# Mutating an antibody Fv against a MIP18 family-like domain-containing protein

The starting design is an antibody Fv that sits on a MIP18 family-like domain-containing protein, mainly through CDR-H3.

Target: MIEELSEENVRKILSVVKHPAIDRSLLDLGILKKITVEESRVIITLALPFSGIPKQIEDYLAHSVREPIKNLGYEVEVKTTVMNQEELQKFLAMEKEAWGI

Starting design: VH: QVQLVQSGAEVKKPGASVKVSCKASGYTFTRYYIHWVRQAPGQGLEWVGWINPDDGGTFYAQKFRGRVTMTRDTSISTAYMELSRLRSDDTAVYYCARGRASFFGFILDYWGRGTLVTVSS VL: QAVLTQPPSVSGAPGQRVTISCTGSSSNIRDGYFVHWYQQLPGTAPKLLIYGNNIRLSGVPDRFSGSKSGTSASLAITGLQAEDEADYYCQSHEGNYDAVVFGGGTQLTVL

Structure prediction before any mutation:
Amino acid sequence: MIEELSEENVRKILSVVKHPAIDRSLLDLGILKKITVEESRVIITLALPFSGIPKQIEDYLAHSVREPIKNLGYEVEVKTTVMNQEELQKFLAMEKEAWGI
Amino acid sequence: QVQLVQSGAEVKKPGASVKVSCKASGYTFTRYYIHWVRQAPGQGLEWVGWINPDDGGTFYAQKFRGRVTMTRDTSISTAYMELSRLRSDDTAVYYCARGRASFFGFILDYWGRGTLVTVSS
Amino acid sequence: QAVLTQPPSVSGAPGQRVTISCTGSSSNIRDGYFVHWYQQLPGTAPKLLIYGNNIRLSGVPDRFSGSKSGTSASLAITGLQAEDEADYYCQSHEGNYDAVVFGGGTQLTVL
């Protein structure tokens, strides 16, 4: 029996997912931009600070958001987009604050 | 405070092996790569390779493949680099450095003080 | 095989400006590949100075700046001080960010 999944529930599940190198969640960093829930499918949009980021990081991010939702029995599509200037400035400020050097 | 504390200097004969350790503290060991970089006397920096402490995955510079092995022990937050079949041109300071896997690629943000390995007959 | 070329040495008088170039190829310095800069004071380990082409670490004076254009990057140091005397290395990547590559290093002398 498949439970109905809401955008709010998906966001809560993904709220603990952290960046691999920044001690902040993908939600706080603005990387987790959009969640769309359909009958049996979840579409997750990740906003990236640049086009052409390292493939290792892109794959890690996609996997980290896909697996928790896939394990609930839903098909997951992960899309990427590039941050606008406002999103980028907020991301860079938060990354610098969280780096801890 | 992030620290990388390396093992002490080594003197080896050609043909021997050396194993250098790098103990990390002040951060979550499995969240960052450990890179090894060497510097021969009077020379520049030469990248040797990296280890991902989370899964033990490694990647070595082509020059060192077949002679270098990188390992880690997550229970004591320590990375190791072993270099075999030593020759005199392996004489160098061997640094470990924390590698941040970022949107900008690998950034080596904290370095150990280095371990001098001297290979002489 | 990627090679990052830096001048072996540069010099300047106190208060002057110097630049240190880092020239690569499309395999290691291009769109989407970033350049980082390290300072190595005599007898010490390298220290990260600038990352992402032009982003200074906290505590790095703003007289240090970086830029990138095409397959070349540059570190500029203004208002030279005696303590800036060091070796400087650029770093980039090769492959799909699997391999790290360093420049040959530049010895800065403050006259």

Antibody residues are marked HC (heavy chain) or LC (light chain), and unmarked residues belong to the target. Numbering is sequential along each chain. All structures and outcomes are computed, and none comes from an assay.

HC Phe103 lies in a largely hydrophobic pocket formed by the target's His19, Ile31, Leu48, Pro49, Phe50, Ile53, Ile57, Leu61 and Phe91. Both chains gather around Trp99 and Ile101, while the light chain also reaches Phe50, Pro54 and Gln56. Each mutant is made from and compared with the reference, the best design so far.

## HC glycine 105 to glutamine

HC Gly105, in CDR-H3, grazes Pro54. In the prediction, mutating it to glutamine seems to hurt binding, so glycine stays. The mutant has no reliable pose, but the loop may lack room for a side chain or need glycine's backbone freedom.

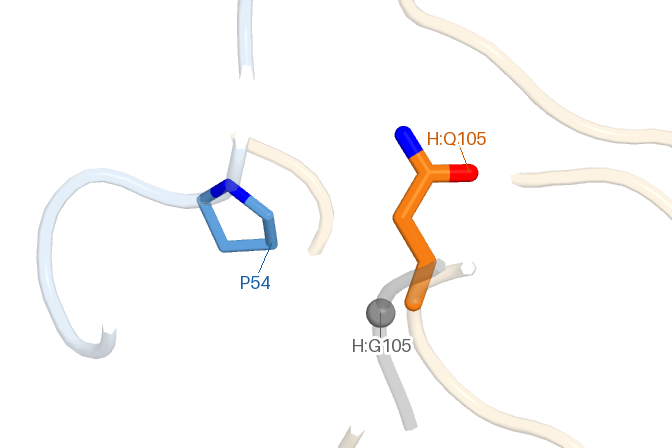
HC glycine 105 to glutamine beside Pro54, with the old side chain gray, the new one orange and the target blue. Only one of the repeated predictions is pictured each time, with dashes for its possible hydrogen bonds; the description keeps to bonds found in a majority of the models.

## LC arginine 56 to glutamate

LC Arg56, in CDR-L2, lies just within reach of Lys96. If it becomes glutamate, predicted binding is likely to be comparable, and the reference stands. The glutamate also only brushes Lys96, perhaps too loosely for the opposite charges to matter.

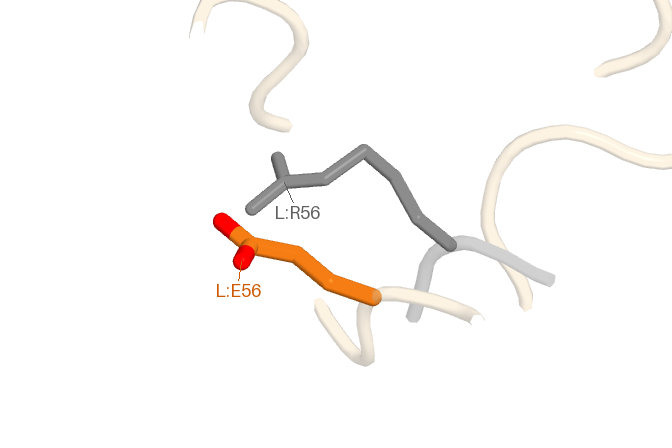
LC arginine 56 to glutamate, with no target residue close enough to be drawn.

## LC tyrosine 51 to tryptophan

The framework residue LC Tyr51 rests against Trp99. After mutation to tryptophan, the antibody is predicted to hold the target more loosely than the reference does, so tyrosine is kept. The new contacts are uncertain, though a larger ring could crowd Trp99.

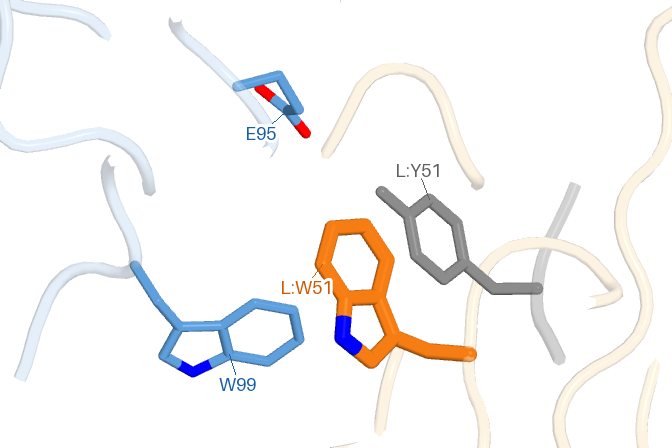
LC tyrosine 51 to tryptophan near Glu95 and Trp99.

## HC tyrosine 32 to isoleucine, HC serine 102 to glycine, LC aspartate 98 to serine

HC Tyr32 in CDR-H1 skims Ala21, HC Ser102 in CDR-H3 skims Pro54 and Ile57, and LC Asp98 in CDR-L3 hydrogen-bonds to Gln56. Consider these mutations together: computed affinity is greatly lowered, and none is kept. The model cannot place this mutant with confidence. A floppier CDR-H3 or a lost hydrogen bond might contribute, but the effects cannot be separated.

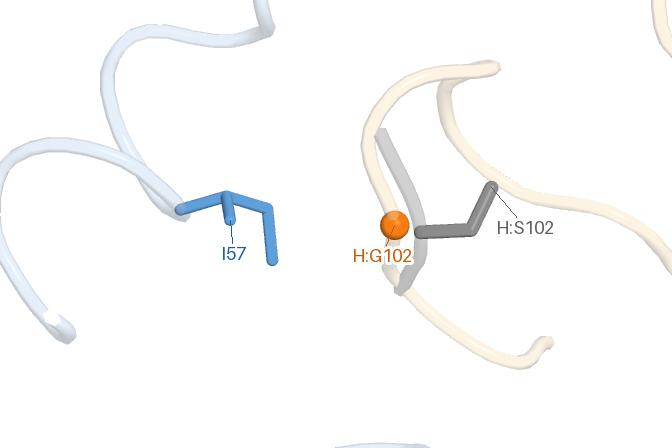
HC serine 102 to glycine near Ile57, with the mutant laid onto the earlier design's pose.

## HC arginine 31 to lysine, HC arginine 100 to glycine, LC leucine 57 to isoleucine

HC Arg31 in CDR-H1 lightly touches His19 and Pro20. HC Arg100 in CDR-H3 lies against Ala21 and Trp99 and hydrogen-bonds to the Ala21 backbone, while LC Leu57 in CDR-L2 meets Ile101. The model reports impaired binding for this combination, which is dropped. No dependable pose emerges. Removing the HC Arg100 side chain is the most drastic change, although the conservative mutations may also cost something.

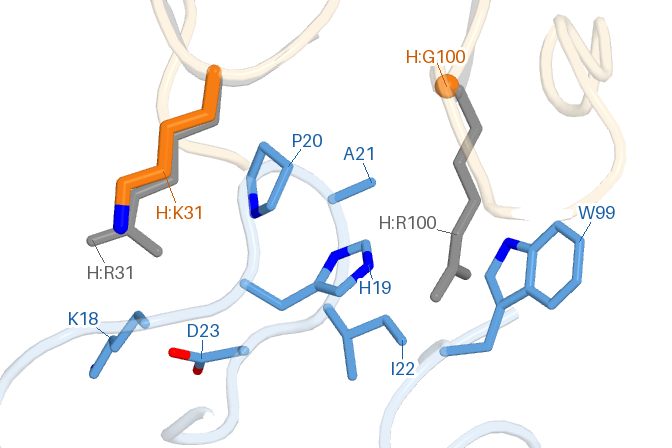
HC arginine 100 to glycine and HC arginine 31 to lysine, laid onto the earlier pose near His19, Pro20, Ala21 and Trp99.

## HC phenylalanine 104 to leucine

HC Phe104, in CDR-H3, presses against Phe50 and Leu92. Per the model, leucine here probably impairs recognition severely, so the reference is unchanged. The mutant's placement is unresolved. Since leucine is also hydrophobic, the site may need the reach and flat face of a ring.

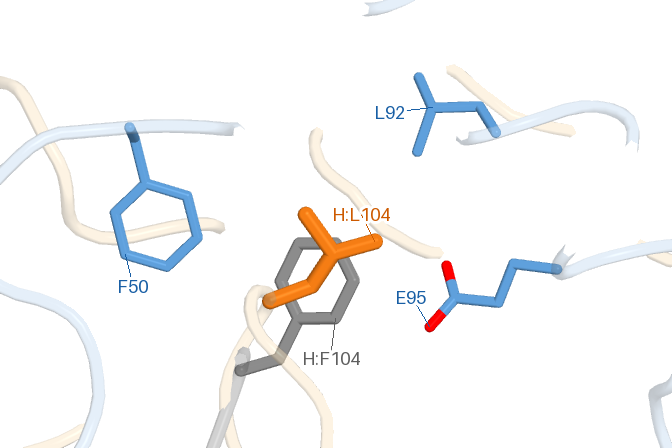
HC phenylalanine 104 to leucine among Phe50, Leu92 and Glu95.

## LC tyrosine 97 to isoleucine

LC Tyr97, in CDR-L3, lies on Pro54. Mutation to isoleucine seems to hurt modelled binding and is set aside. There is no trustworthy structure to inspect, but aromatic rings stack well on proline, and a branched side chain may not reproduce that fit.

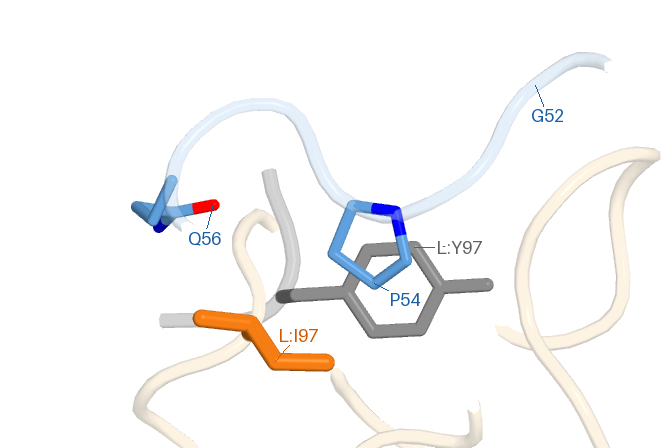
LC tyrosine 97 to isoleucine near Gly52, Pro54 and Gln56.

## HC serine 102 to isoleucine, LC glycine 32 to serine, LC serine 58 to glutamate

These small residues make glancing contacts: HC Ser102 with Pro54 and Ile57, LC Gly32 in CDR-L1 with Gly52, and LC Ser58 in CDR-L2 with Lys96. If all are mutated, binding is expected to be much poorer, so the reference stays. No clear pose results, and the faint original contacts do not explain so large a loss.

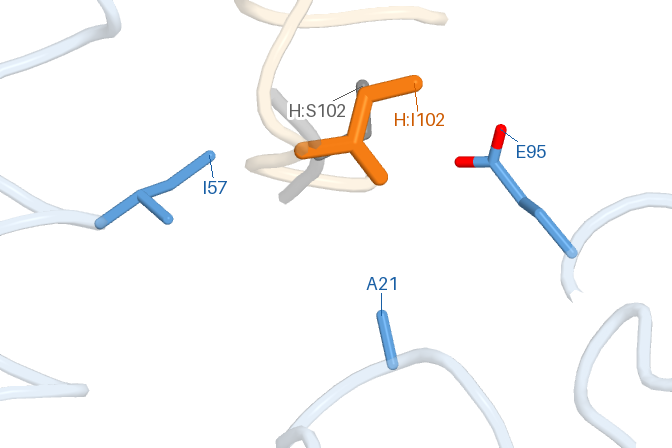
HC serine 102 to isoleucine with Ala21, Ile57 and Glu95.

## HC arginine 98 to alanine, HC arginine 100 to leucine, LC tyrosine 97 to phenylalanine

HC Arg98, at the base of CDR-H3, grazes Trp99. HC Arg100 bridges Ala21 and Trp99, and LC Tyr97 covers Pro54. After these mutations, the antibody is predicted to hold on far more loosely, and all are discarded. Its position is uncertain. Each mutation removes a hydrogen-bonding group, so lost polar interactions, including the bond to Ala21, are a possible cause.

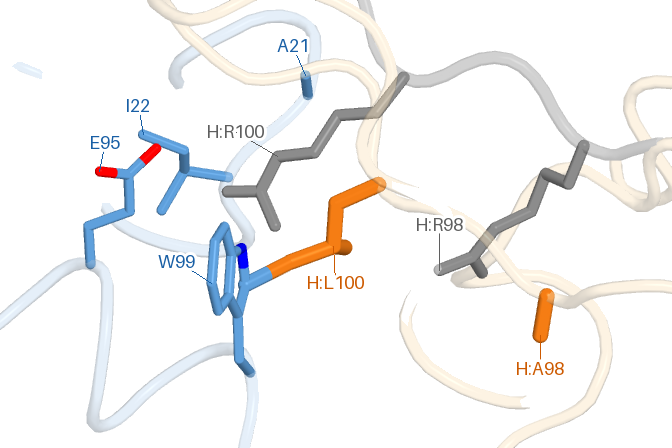
HC arginine 100 to leucine and HC arginine 98 to alanine near Ala21, Ile22, Glu95 and Trp99.

## HC arginine 98 to glutamine, HC phenylalanine 103 to leucine, LC phenylalanine 34 to asparagine

HC Arg98 brushes Trp99, HC Phe103 fills the pocket, and LC Phe34 in CDR-L1 leans on Phe50. Taken together, the mutations sharply lower predicted affinity and are not carried forward. The model settles on no firm arrangement. Leucine may underfill the pocket, although this mutant does not isolate that effect.

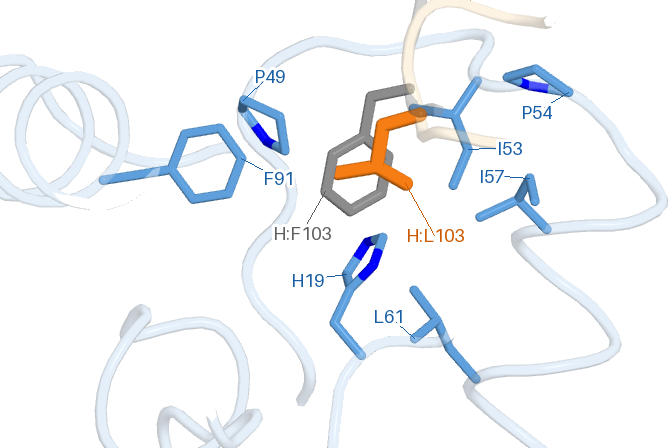
HC phenylalanine 103 to leucine among His19, Pro49, Ile53, Ile57, Leu61 and Phe91.

## HC phenylalanine 104 to tyrosine

HC Phe104 contacts Phe50 and Leu92, and tyrosine adds a hydroxyl to its ring. The model returns improved binding, and this mutant becomes the reference.

HC Tyr104 keeps Phe50 and trades Leu92 for Glu95, which it both lies against and hydrogen-bonds to. Read alongside the leucine mutant, this suggests that the ring supplies the fit while the hydroxyl adds a partner for the nearby carboxylate.

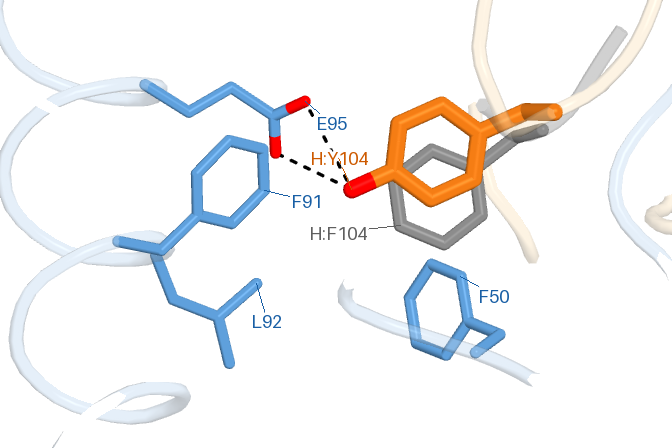
HC phenylalanine 104 to tyrosine with Phe50, Phe91, Leu92 and Glu95.

## HC arginine 98 to phenylalanine

In the new reference, HC Arg98 just reaches Ile101. Per the model, phenylalanine here probably leaves recognition intact, and arginine is retained. The ring makes fuller contact with Ile101, but extra packing on this terminal residue apparently adds little.

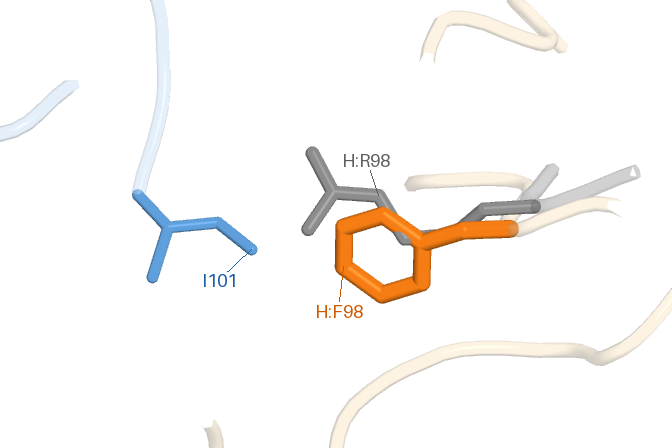
HC arginine 98 to phenylalanine beside Ile101.

## HC tyrosine 32 to phenylalanine

HC Tyr32 now hydrogen-bonds to the backbone of Ile101. Removing its hydroxyl seems not to matter for predicted binding, so the reference stands. HC Phe32 rests against Ile101 instead. Either packing compensates, or the bond may be worth little in competition with water.

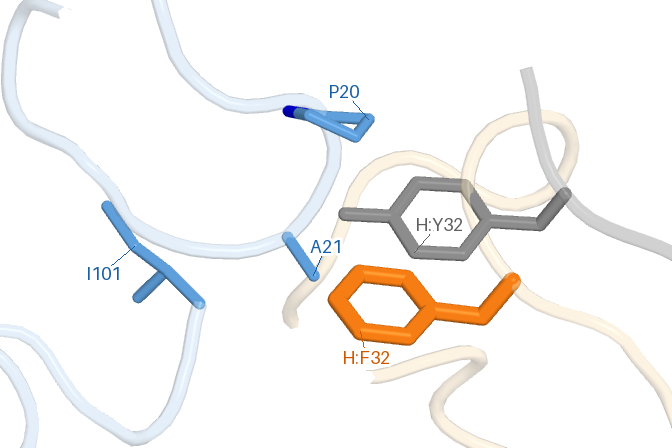
HC tyrosine 32 to phenylalanine near Pro20, Ala21 and Ile101.

## HC phenylalanine 103 to leucine, LC phenylalanine 34 to isoleucine, LC tyrosine 51 to phenylalanine

HC Phe103 occupies the pocket, LC Phe34 meets Phe50, and LC Tyr51 meets Trp99. If these mutations are made, computed binding is likely to be far poorer, and none is adopted. New contacts cannot be assigned. Leucine at HC 103 again accompanies a large loss, which points toward the pocket, but both such mutants also alter LC 34.

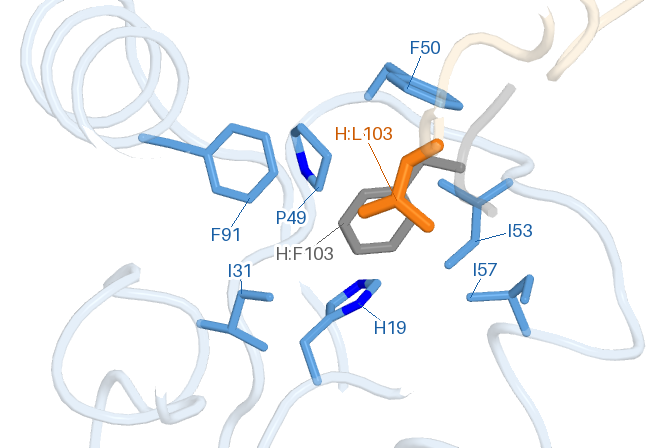
HC phenylalanine 103 to leucine among His19, Ile31, Pro49, Phe50, Ile53, Ile57 and Phe91.

## HC alanine 101 to phenylalanine, LC phenylalanine 34 to histidine, LC arginine 56 to asparagine

HC Ala101 in CDR-H3 skims Ala21 and Ile57, LC Phe34 lies on Phe50, and LC Arg56 has no persistent contact in this reference. After these mutations, the antibody is predicted to hold the target far more tightly. All three join HC Tyr104 in the new reference.

HC Phe101 spreads over Pro54, Gln56 and Ile57, LC His34 keeps the Phe50 contact, and the backbone of LC Asn56 hydrogen-bonds to Lys96. Elsewhere, LC Tyr51 and LC Leu57 gain packing against Ile101, and LC Ser58 forms a backbone-to-backbone hydrogen bond with it. In exchange, HC Arg100 no longer rests on Ala21, LC Leu57 leaves Trp99, and LC Asp98 loses its bond to Gln56.

Burying more nonpolar surface and seating CDR-L2 more snugly could both contribute, so no single mutation can take the credit.

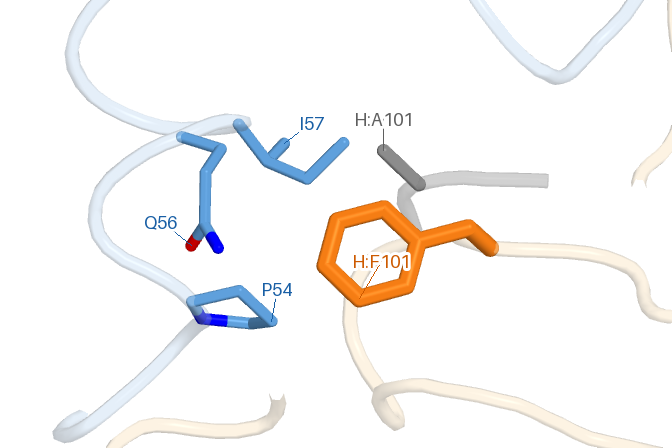
HC alanine 101 to phenylalanine with Pro54, Gln56 and Ile57.

## LC histidine 34 to asparagine

LC His34 sits against Phe50. Consider asparagine in its place: predicted affinity is raised, and this mutant becomes the reference. LC Asn34 only grazes Phe50, so the contacts do not explain the gain, though a smaller residue might ease crowding. Asparagine also appears here in an earlier discarded combination, a reminder that a group's outcome need not apply to each member.

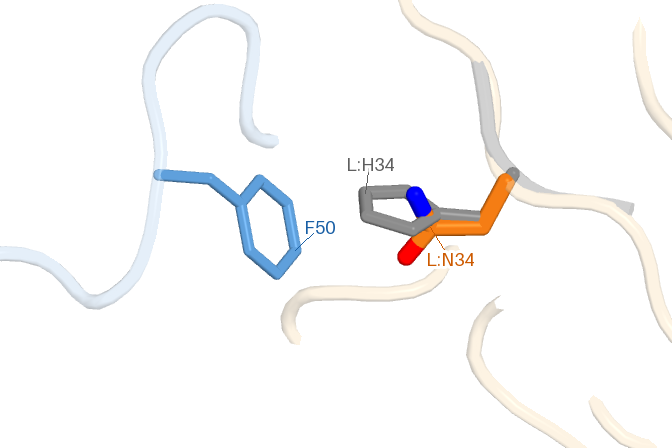
LC histidine 34 to asparagine beside Phe50.

## HC arginine 100 to alanine, HC serine 102 to aspartate, HC phenylalanine 103 to isoleucine

HC Arg100 and HC Ser102 now both touch Trp99, and HC Phe103 remains in the pocket. Per the model, these mutations probably impair recognition severely, so the reference is kept. No convincing pose is found. Lost packing on Trp99, a new negative charge near Glu95 and a poorly filled pocket are all plausible causes.

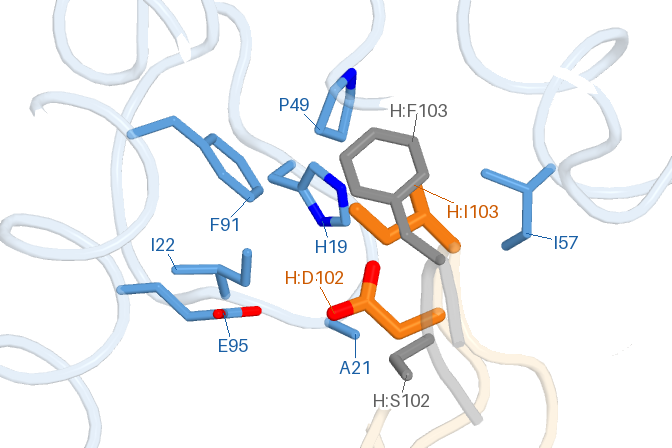
HC phenylalanine 103 to isoleucine and HC serine 102 to aspartate near His19, Pro49, Ile57, Phe91 and Glu95.

## The resulting design and what the target wants

The best design overall carries HC alanine 101 to phenylalanine, HC phenylalanine 104 to tyrosine, LC phenylalanine 34 to asparagine and LC arginine 56 to asparagine. Its interface is modelled with confidence, and it is predicted to bind far better than the start.

Final design: VH: QVQLVQSGAEVKKPGASVKVSCKASGYTFTRYYIHWVRQAPGQGLEWVGWINPDDGGTFYAQKFRGRVTMTRDTSISTAYMELSRLRSDDTAVYYCARGRFSFYGFILDYWGRGTLVTVSS VL: QAVLTQPPSVSGAPGQRVTISCTGSSSNIRDGYNVHWYQQLPGTAPKLLIYGNNINLSGVPDRFSGSKSGTSASLAITGLQAEDEADYYCQSHEGNYDAVVFGGGTQLTVL

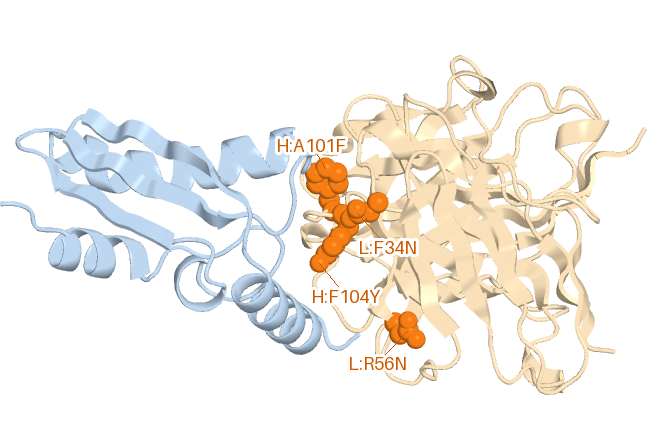
The whole final complex, with the target pale blue, the antibody pale orange and side chains that differ from the start as orange spheres.

The predictions favor an aromatic CDR-H3. HC Phe103 fills the hydrophobic pocket, HC Tyr104 lies against Phe50 and Trp99 while hydrogen-bonding to Glu95, and HC Phe101 covers Pro54, Gln56 and Ile57. The evidence is most direct at HC 104, the only one of these positions mutated alone.

Around this core, they favor enclosing Trp99 with HC Arg100, HC Ser102, HC Ile107 and LC Tyr51. CDR-L2 adds hydrophobic packing on Ile101 through LC Leu57 and offers its backbone to Lys96 and Ile101. LC 97 suits a tyrosine, which lies on Pro54 and hydrogen-bonds to the Gly52 backbone, and LC 34 suits asparagine better than histidine.

They disfavor leucine at HC 104, isoleucine at LC 97, glutamine at HC 105 and tryptophan at LC 51. Every combination that alters HC Arg100, HC Ser102 or HC Phe103 also fares worse, so these are safest left alone. At the edges, a charge reversal near Lys96 or new phenylalanine packing on Ile101 brings no predicted gain.